# Substitutions in a minibinder against Rikenellaceae riboflavin kinase

Target, riboflavin kinase: MVHKIRGKVVRGNSIGRKLGFPTANIPVAAEMPVQDGVYAAEVRVGGALYRAMVNIGTRPTVGDGAGRFAEANLFGFDGDIYGEPVAIFLLGYIRPERRFAGLDELRRQLADDRLAVIKYFNNVGL

Starting binder: SLEERVRRMSREEKIELAIFTYRNFAAGRISKEVYRKAYESFKRAGVDPALYFAGKEFLKRMQ

Modelled complex:
Amino acid sequence: MVHKIRGKVVRGNSIGRKLGFPTANIPVAAEMPVQDGVYAAEVRVGGALYRAMVNIGTRPTVGDGAGRFAEANLFGFDGDIYGEPVAIFLLGYIRPERRFAGLDELRRQLADDRLAVIKYFNNVGL
Amino acid sequence: SLEERVRRMSREEKIELAIFTYRNFAAGRISKEVYRKAYESFKRAGVDPALYFAGKEFLKRMQ
């Protein structure tokens, strides 16, 4: 079954929006029955469908504001979708969340993740 | 090294990397110590992350 996440893109910090590369951040219910981690996904925005890499994760807090979020990186999209209603369709599970001991390790993993998502779409005919 | 790789990037790539690094720290994927070291490396490479971030959260950490 394809899991669907719906919501409005919330304003994260204003940094990503200000610099124009999209990250759609959508709150996710804590009890939604999906594993946290990296997915191949599709995102519907304004009637268009975009291939995406989506991370489902729980943000730590310095106090009392922990939350579960979907972070979507849309392929081929270069707009501002703040406040837009979106639907995320989780299609393929790539890997669980992990923490990284350094920036190099993180960047290598995310490059591998992006390739895995591209391969997912090429291999399953989507 | 990180500093050497950042020095070789275009201005846009440097800014994107700084924002990427902050986002992953905020998401708990890298520790505060990893973020602080990266921030210092960015500054030494000629990218001051404070110039590219807005909001109270970043300023609290730097002030």

All structures and outcomes below were predicted computationally, and none was tested by experiment.

## Variant 1

With I15N and A54Q, the binder was predicted to outperform the starting design, the initial reference. Neither position touched the target steadily before or after, so their contacts did not explain the gain. Elsewhere, binder R29 gained a hydrogen bond to target N55, and binder F58 met target V62. This variant became the reference.

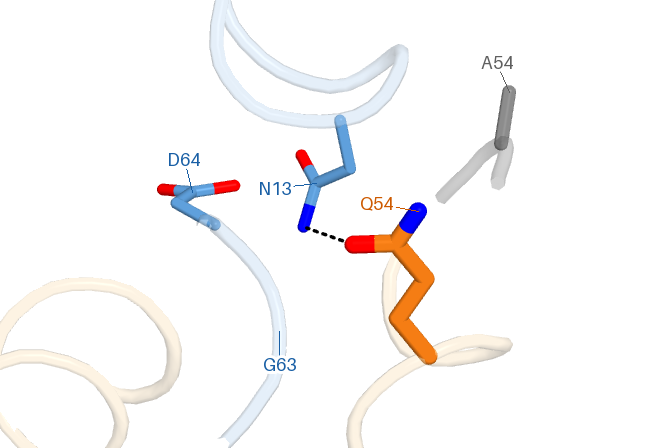
A54Q near target N13, G63 and D64, with the old binder overlaid on the new pose (old side chain gray, new orange, target residues blue). Here and below, any dashes link polar atoms that lie close in one sampled model; some don't hold up in repeat predictions, and the text doesn't count them.

## Variant 2

I19L, R29A, V34A and A38R left the predicted hold far looser than the reference's. The variant could not be placed reliably. Alanine could not supply the salt bridges from the binder's loop residue R29 to target E71 and E97, a plausible cost, though the other substitutions may have contributed. None was kept.

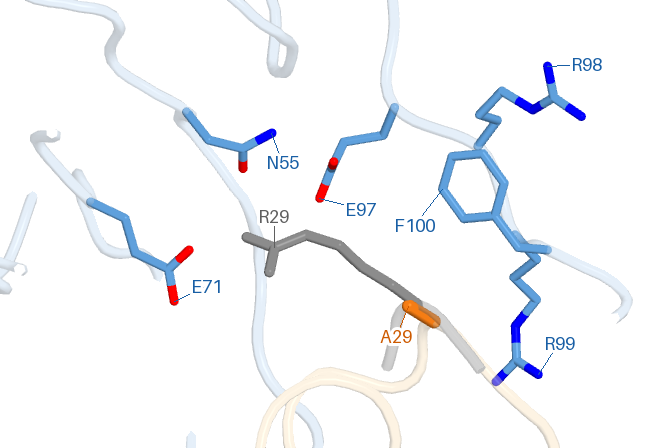
R29A overlaid on the earlier pose, near target N55, E71, E97 and F100.

## Variant 3

The computed effect of S41I and Q54A was a large improvement in target engagement. Where neither old residue had made steady contact, I41 in binder helix 3 rested against target L103, and A54 in helix 4 against target I15. Nonpolar side chains probably suited these hydrophobic partners better, although the pose also shifted. This variant became the reference.

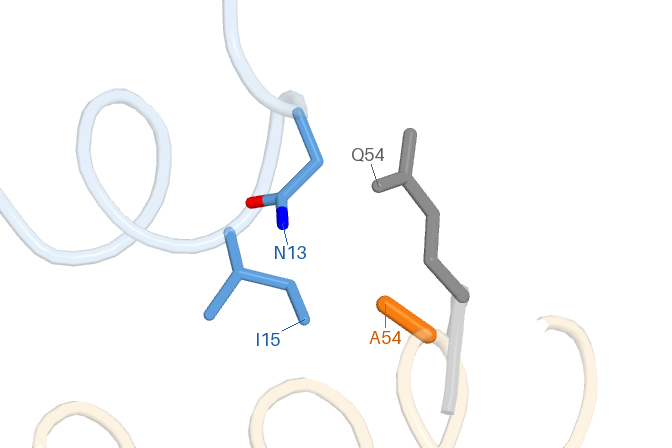
Q54A near target N13 and I15, with the old binder overlaid on the new pose.

## Variant 4

As for N15K and A26D, predicted binding stayed about where it was. Binder D26 formed a salt bridge with target R59, while binder position 15 traded packing against target F21 for a glancing contact with G20. A gain and a loss may have cancelled. The reference was unchanged.

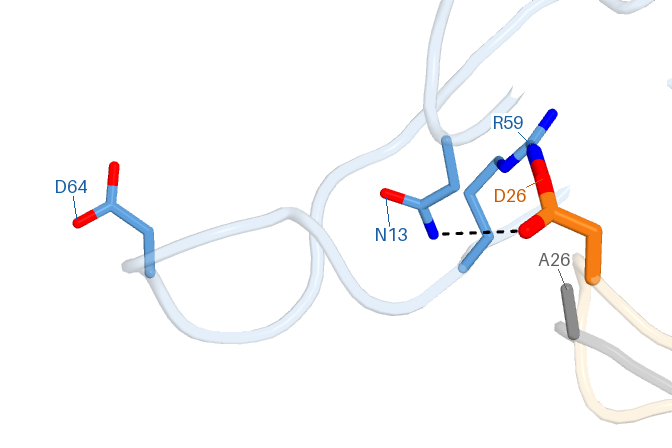
A26D near target N13, R59 and D64.

## Variant 5

When R5Q and F20Y were introduced, modelled binding held roughly steady. Binder position 5 exchanged a salt bridge with target D104 for a hydrogen bond to R107. Binder Y20 kept an aromatic ring against target L106 and L110 and added a hydrogen bond to R95. Both substitutions appeared tolerable, but neither was kept.

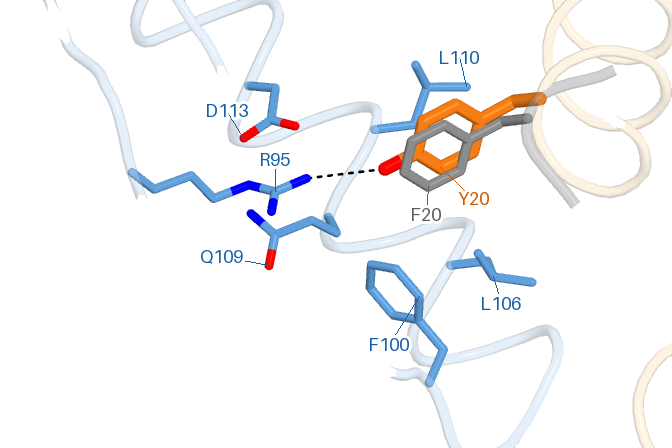
F20Y near target R95, L106 and L110.

## Variant 6

The Y22Q and A27Y variant was predicted to engage the target far less strongly than the reference. Binder position 22 lost its light contacts, while the bulky Y27 pressed against target G57, T58, R59 and E71. The pose shifted, perhaps to accommodate that ring, and binder E16 lost its salt bridge to target R114. The reference stood.

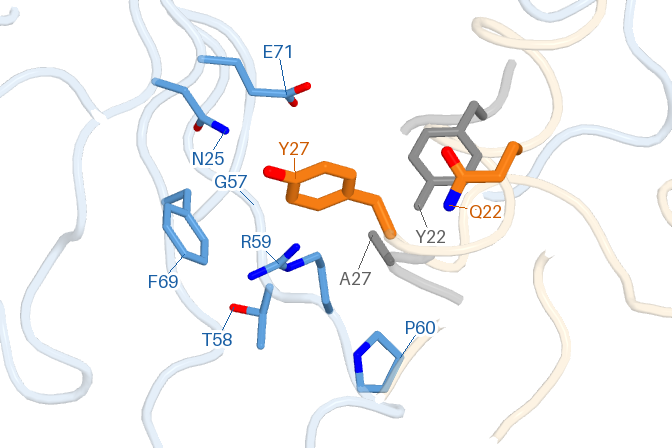
A27Y and Y22Q, with target G57, T58, R59 and E71.

## Variant 7

Against a variant carrying F20H, Y22N, R29T and A54K, the reference was by far the better predicted binder. In a shifted pose, binder position 20 lost target L106, and binder K54 sat near the like-charged target R59. Binder T29 kept the backbone hydrogen bond to target F100 but lost the E97 salt bridge. Any of these could have hurt, and nothing was kept.

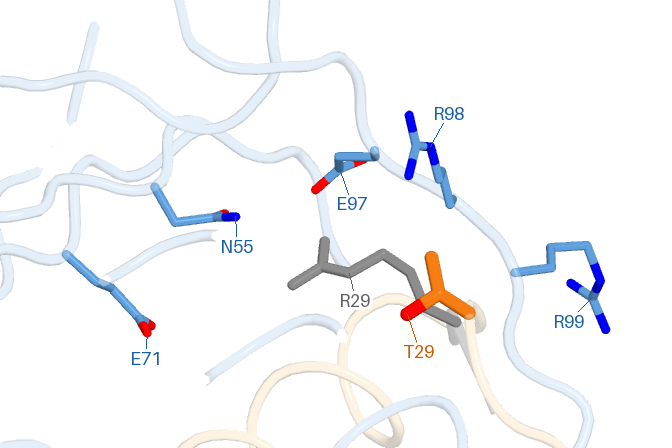
R29T near target E71, E97 and R98.

## Variant 8

A50S and A54P made the modelled grip much looser. In binder helix 4, S50 only grazed target K18, and P54 lost alanine's contact with target I15. Proline lacks the backbone amide hydrogen that helices depend on, so it may also have distorted this one. Both substitutions were dropped.

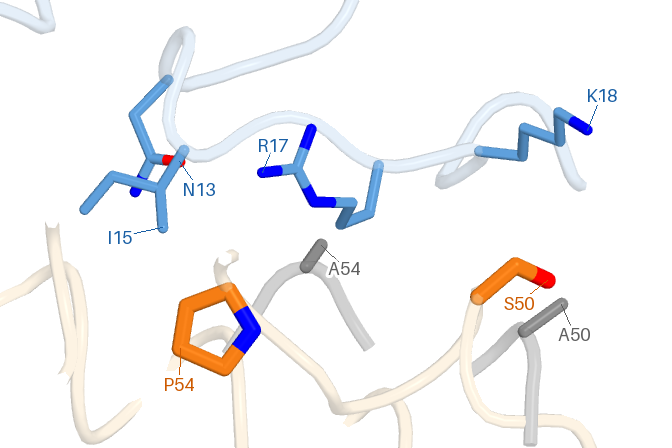
A50S and A54P near target I15 and K18.

## Variant 9

The predicted effect of E16F and T21M was greatly reduced engagement. Binder F16 reached target M53, N73, L74 and F75 but gave up the salt bridge to R114, while binder position 21 moved from target L106 to L103. The added packing apparently could not offset a lost charge pair or a poorer fit. The reference stood.

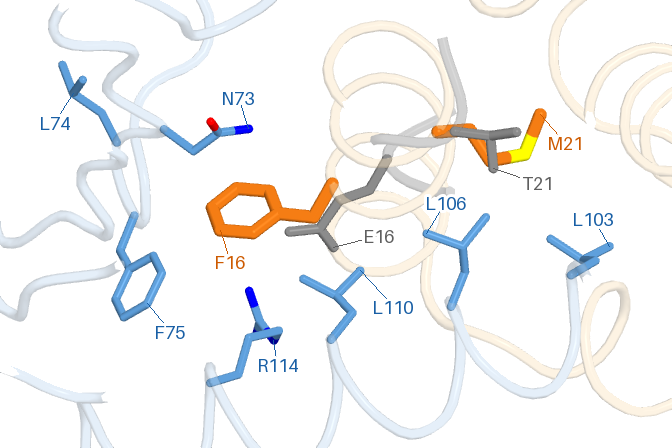
E16F and T21M, with target F75, L103, L106 and R114.

## Variant 10

In the case of L2V and I19M, computed binding remained about the same. Binder V2 still lay against target L103 and D104, while binder M19 only brushed target F21, where isoleucine had packed. Both positions seemed to accept a similar hydrophobic residue. Neither substitution was carried forward.

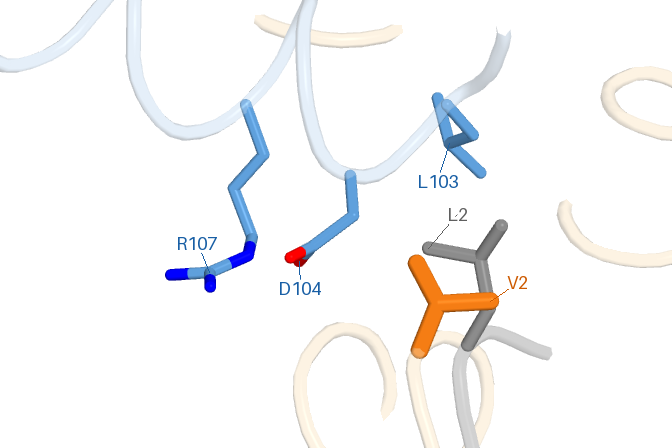
L2V near target L103, D104 and R107.

## Variant 11

When R29W and A54Q entered the reference, predicted binding declined sharply, and no dependable binding arrangement emerged. Tryptophan could not reproduce arginine's salt bridge to target E97, and glutamine replaced an alanine that had nestled against target I15. Since variant 1 had accommodated A54Q, R29W seemed the likelier cause, though it was not isolated. Both were discarded.

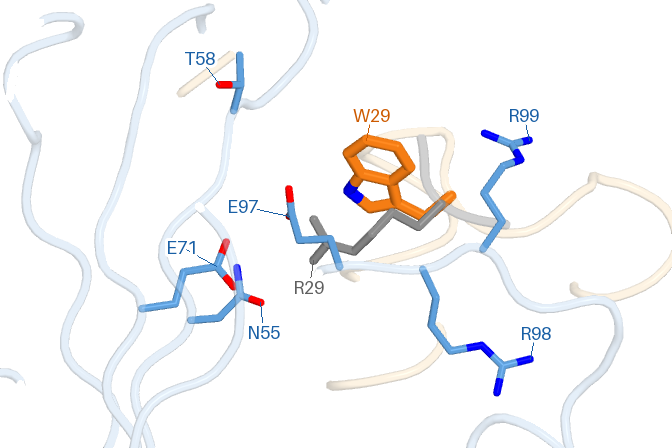
R29W overlaid on the earlier pose, near target N55, E71 and E97.

## Variant 12

The V6I, F20M, A38V and L51Y variant engaged the target much less strongly in the prediction. Binder positions 6 and 38 kept their contacts, but M20 lost target L106 and Y51 lost target I15. Flexible methionine may have filled the space beside the target's leucines less well than a flat ring. The reference was retained.

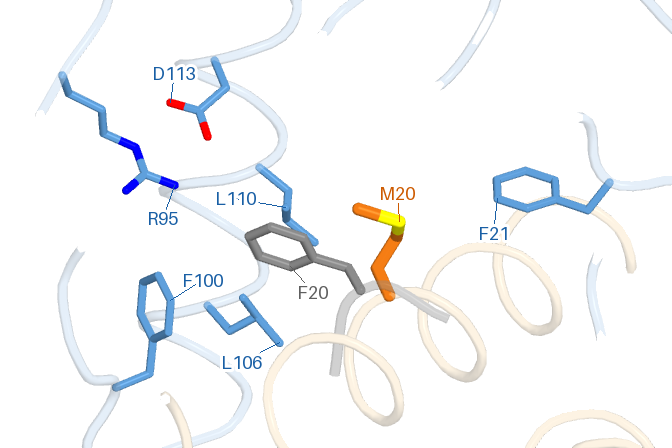
F20M near target F100, L106 and L110.

## Variant 13

With R5E, L17E, F20L and A50E, the variant was predicted to fall far short of the reference. Its placement was too uncertain for contacts to be read. Binder L17 had lain among target L103, L106, R107 and L110, and burying a carboxylate in that largely hydrophobic patch was one likely penalty. Nothing was carried forward.

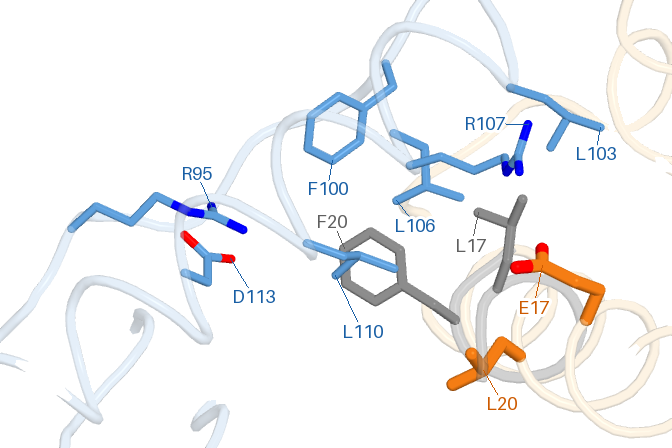
L17E and F20L, with target L103, L106, R107 and L110.

## Variant 14

A26D, Y39L, A50E and F53E left the predicted hold tighter than the reference's. Binder D26 paired with the positive charge of target R59, binder E50 grazed target L19, and binder positions 39 and 53 made no lasting target contact before or after. The same salt bridge had brought no net gain in variant 4, so it could not take sole credit. This variant became the reference.

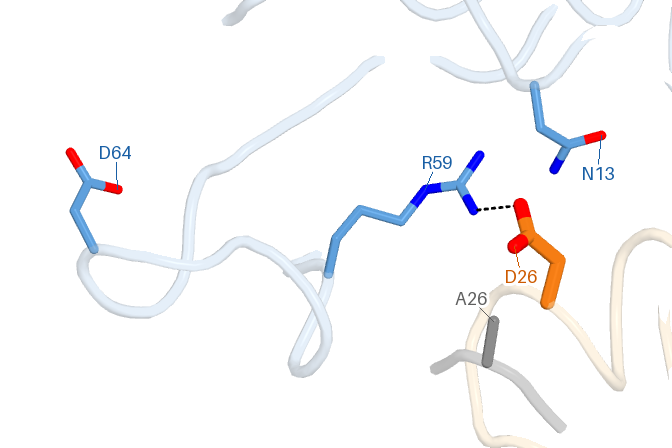
A26D beside target N13, R59 and D64.

## Variant 15

The modelled effect of L17F, Y22M, R29Q and L51S was reduced engagement. Binder F17 kept leucine's partners, but M22 lost the hydrogen bond to target N13, and binder S51 scarcely reached target L19. Binder Q29 hydrogen-bonded to the target backbone yet lacked the salt bridges to target E71 and E97, again suggesting that charge mattered there. The reference stood.

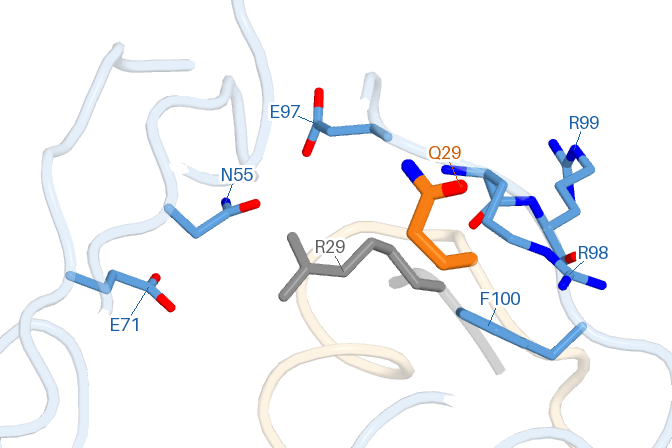
R29Q near target E71, E97, R99 and F100.

## Variant 16

As for M9E and L17R, predicted binding got far worse. Binder position 9 lost its contact with target R107. Binder R17 gave up leucine's packing against target L103, L106 and L110 and put a positive charge near that same target arginine. Together with variant 13, this suggested that neither charge suited position 17. Both substitutions were dropped.

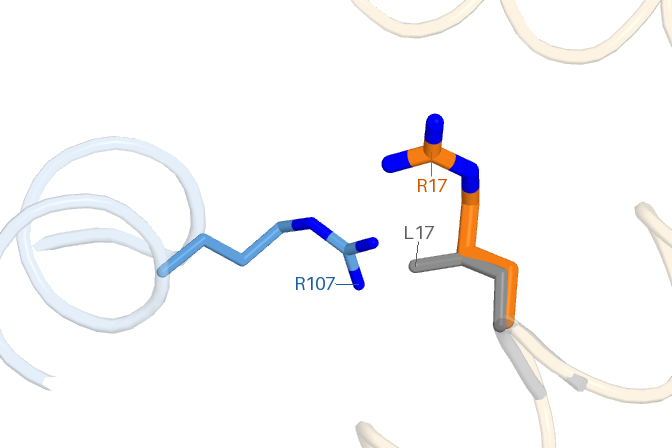
L17R near target R107, with the old binder overlaid on the new pose.

## Variant 17

When R5E, I19Q, T21I and D26E were introduced, computed binding declined. Binder E5 formed a salt bridge with target R107 but faced the like charge of D104. Binder Q19 still touched target F21, and binder I21 added target L103. Binder E26 lost the bridge to target R59, perhaps because the longer side chain misplaced its charge. None was kept.

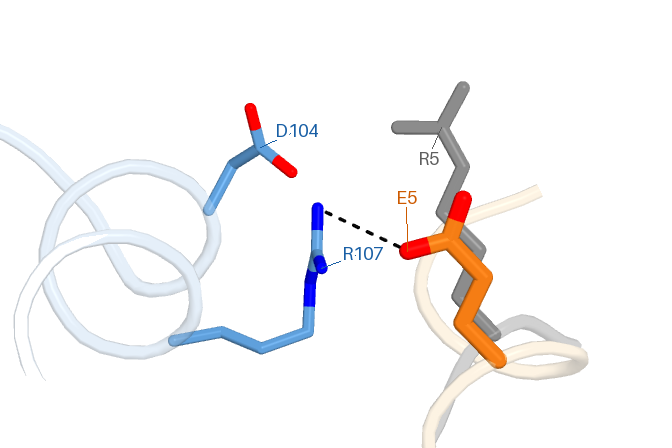
R5E near target D104 and R107.

## What the predictions favor

Variant 14 was the best overall, with far better predicted binding than the start. It carried I15N, A26D, Y39L, S41I, A50E and F53E.

Final binder: SLEERVRRMSREEKNELAIFTYRNFDAGRISKEVYRKALEIFKRAGVDPELYEAGKEFLKRMQ

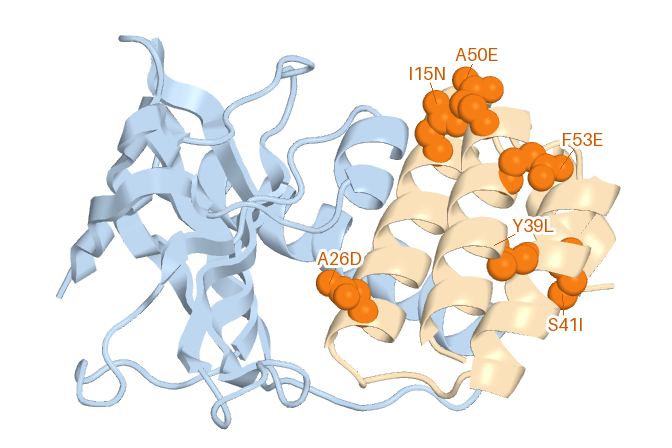
The final complex, with the target pale blue, the binder pale orange and side chains that differ from the start as orange spheres.

Because substitutions always came in groups, preferences at single positions remain inferences. The predictions favored hydrophobic cover for target L103, L106 and L110, supplied by leucine at binder position 17, phenylalanine or tyrosine at 20, and isoleucine at 41. Binder L51 and A54 offered a second nonpolar surface to target L19.

Around these patches, the predictions favored complementary charges: binder R29 against target E71 and E97, binder E16 against target R114 and, less certainly, binder D26 against target R59. Every variant that replaced R29 was predicted to bind less well.

On the binder, the predictions argued against a charge at 17, losing the six-membered ring at 20, bulk at 27 and proline at 54. New contacts alone were a poor guide, since several variants gained them while losing established ones and were predicted to bind more weakly.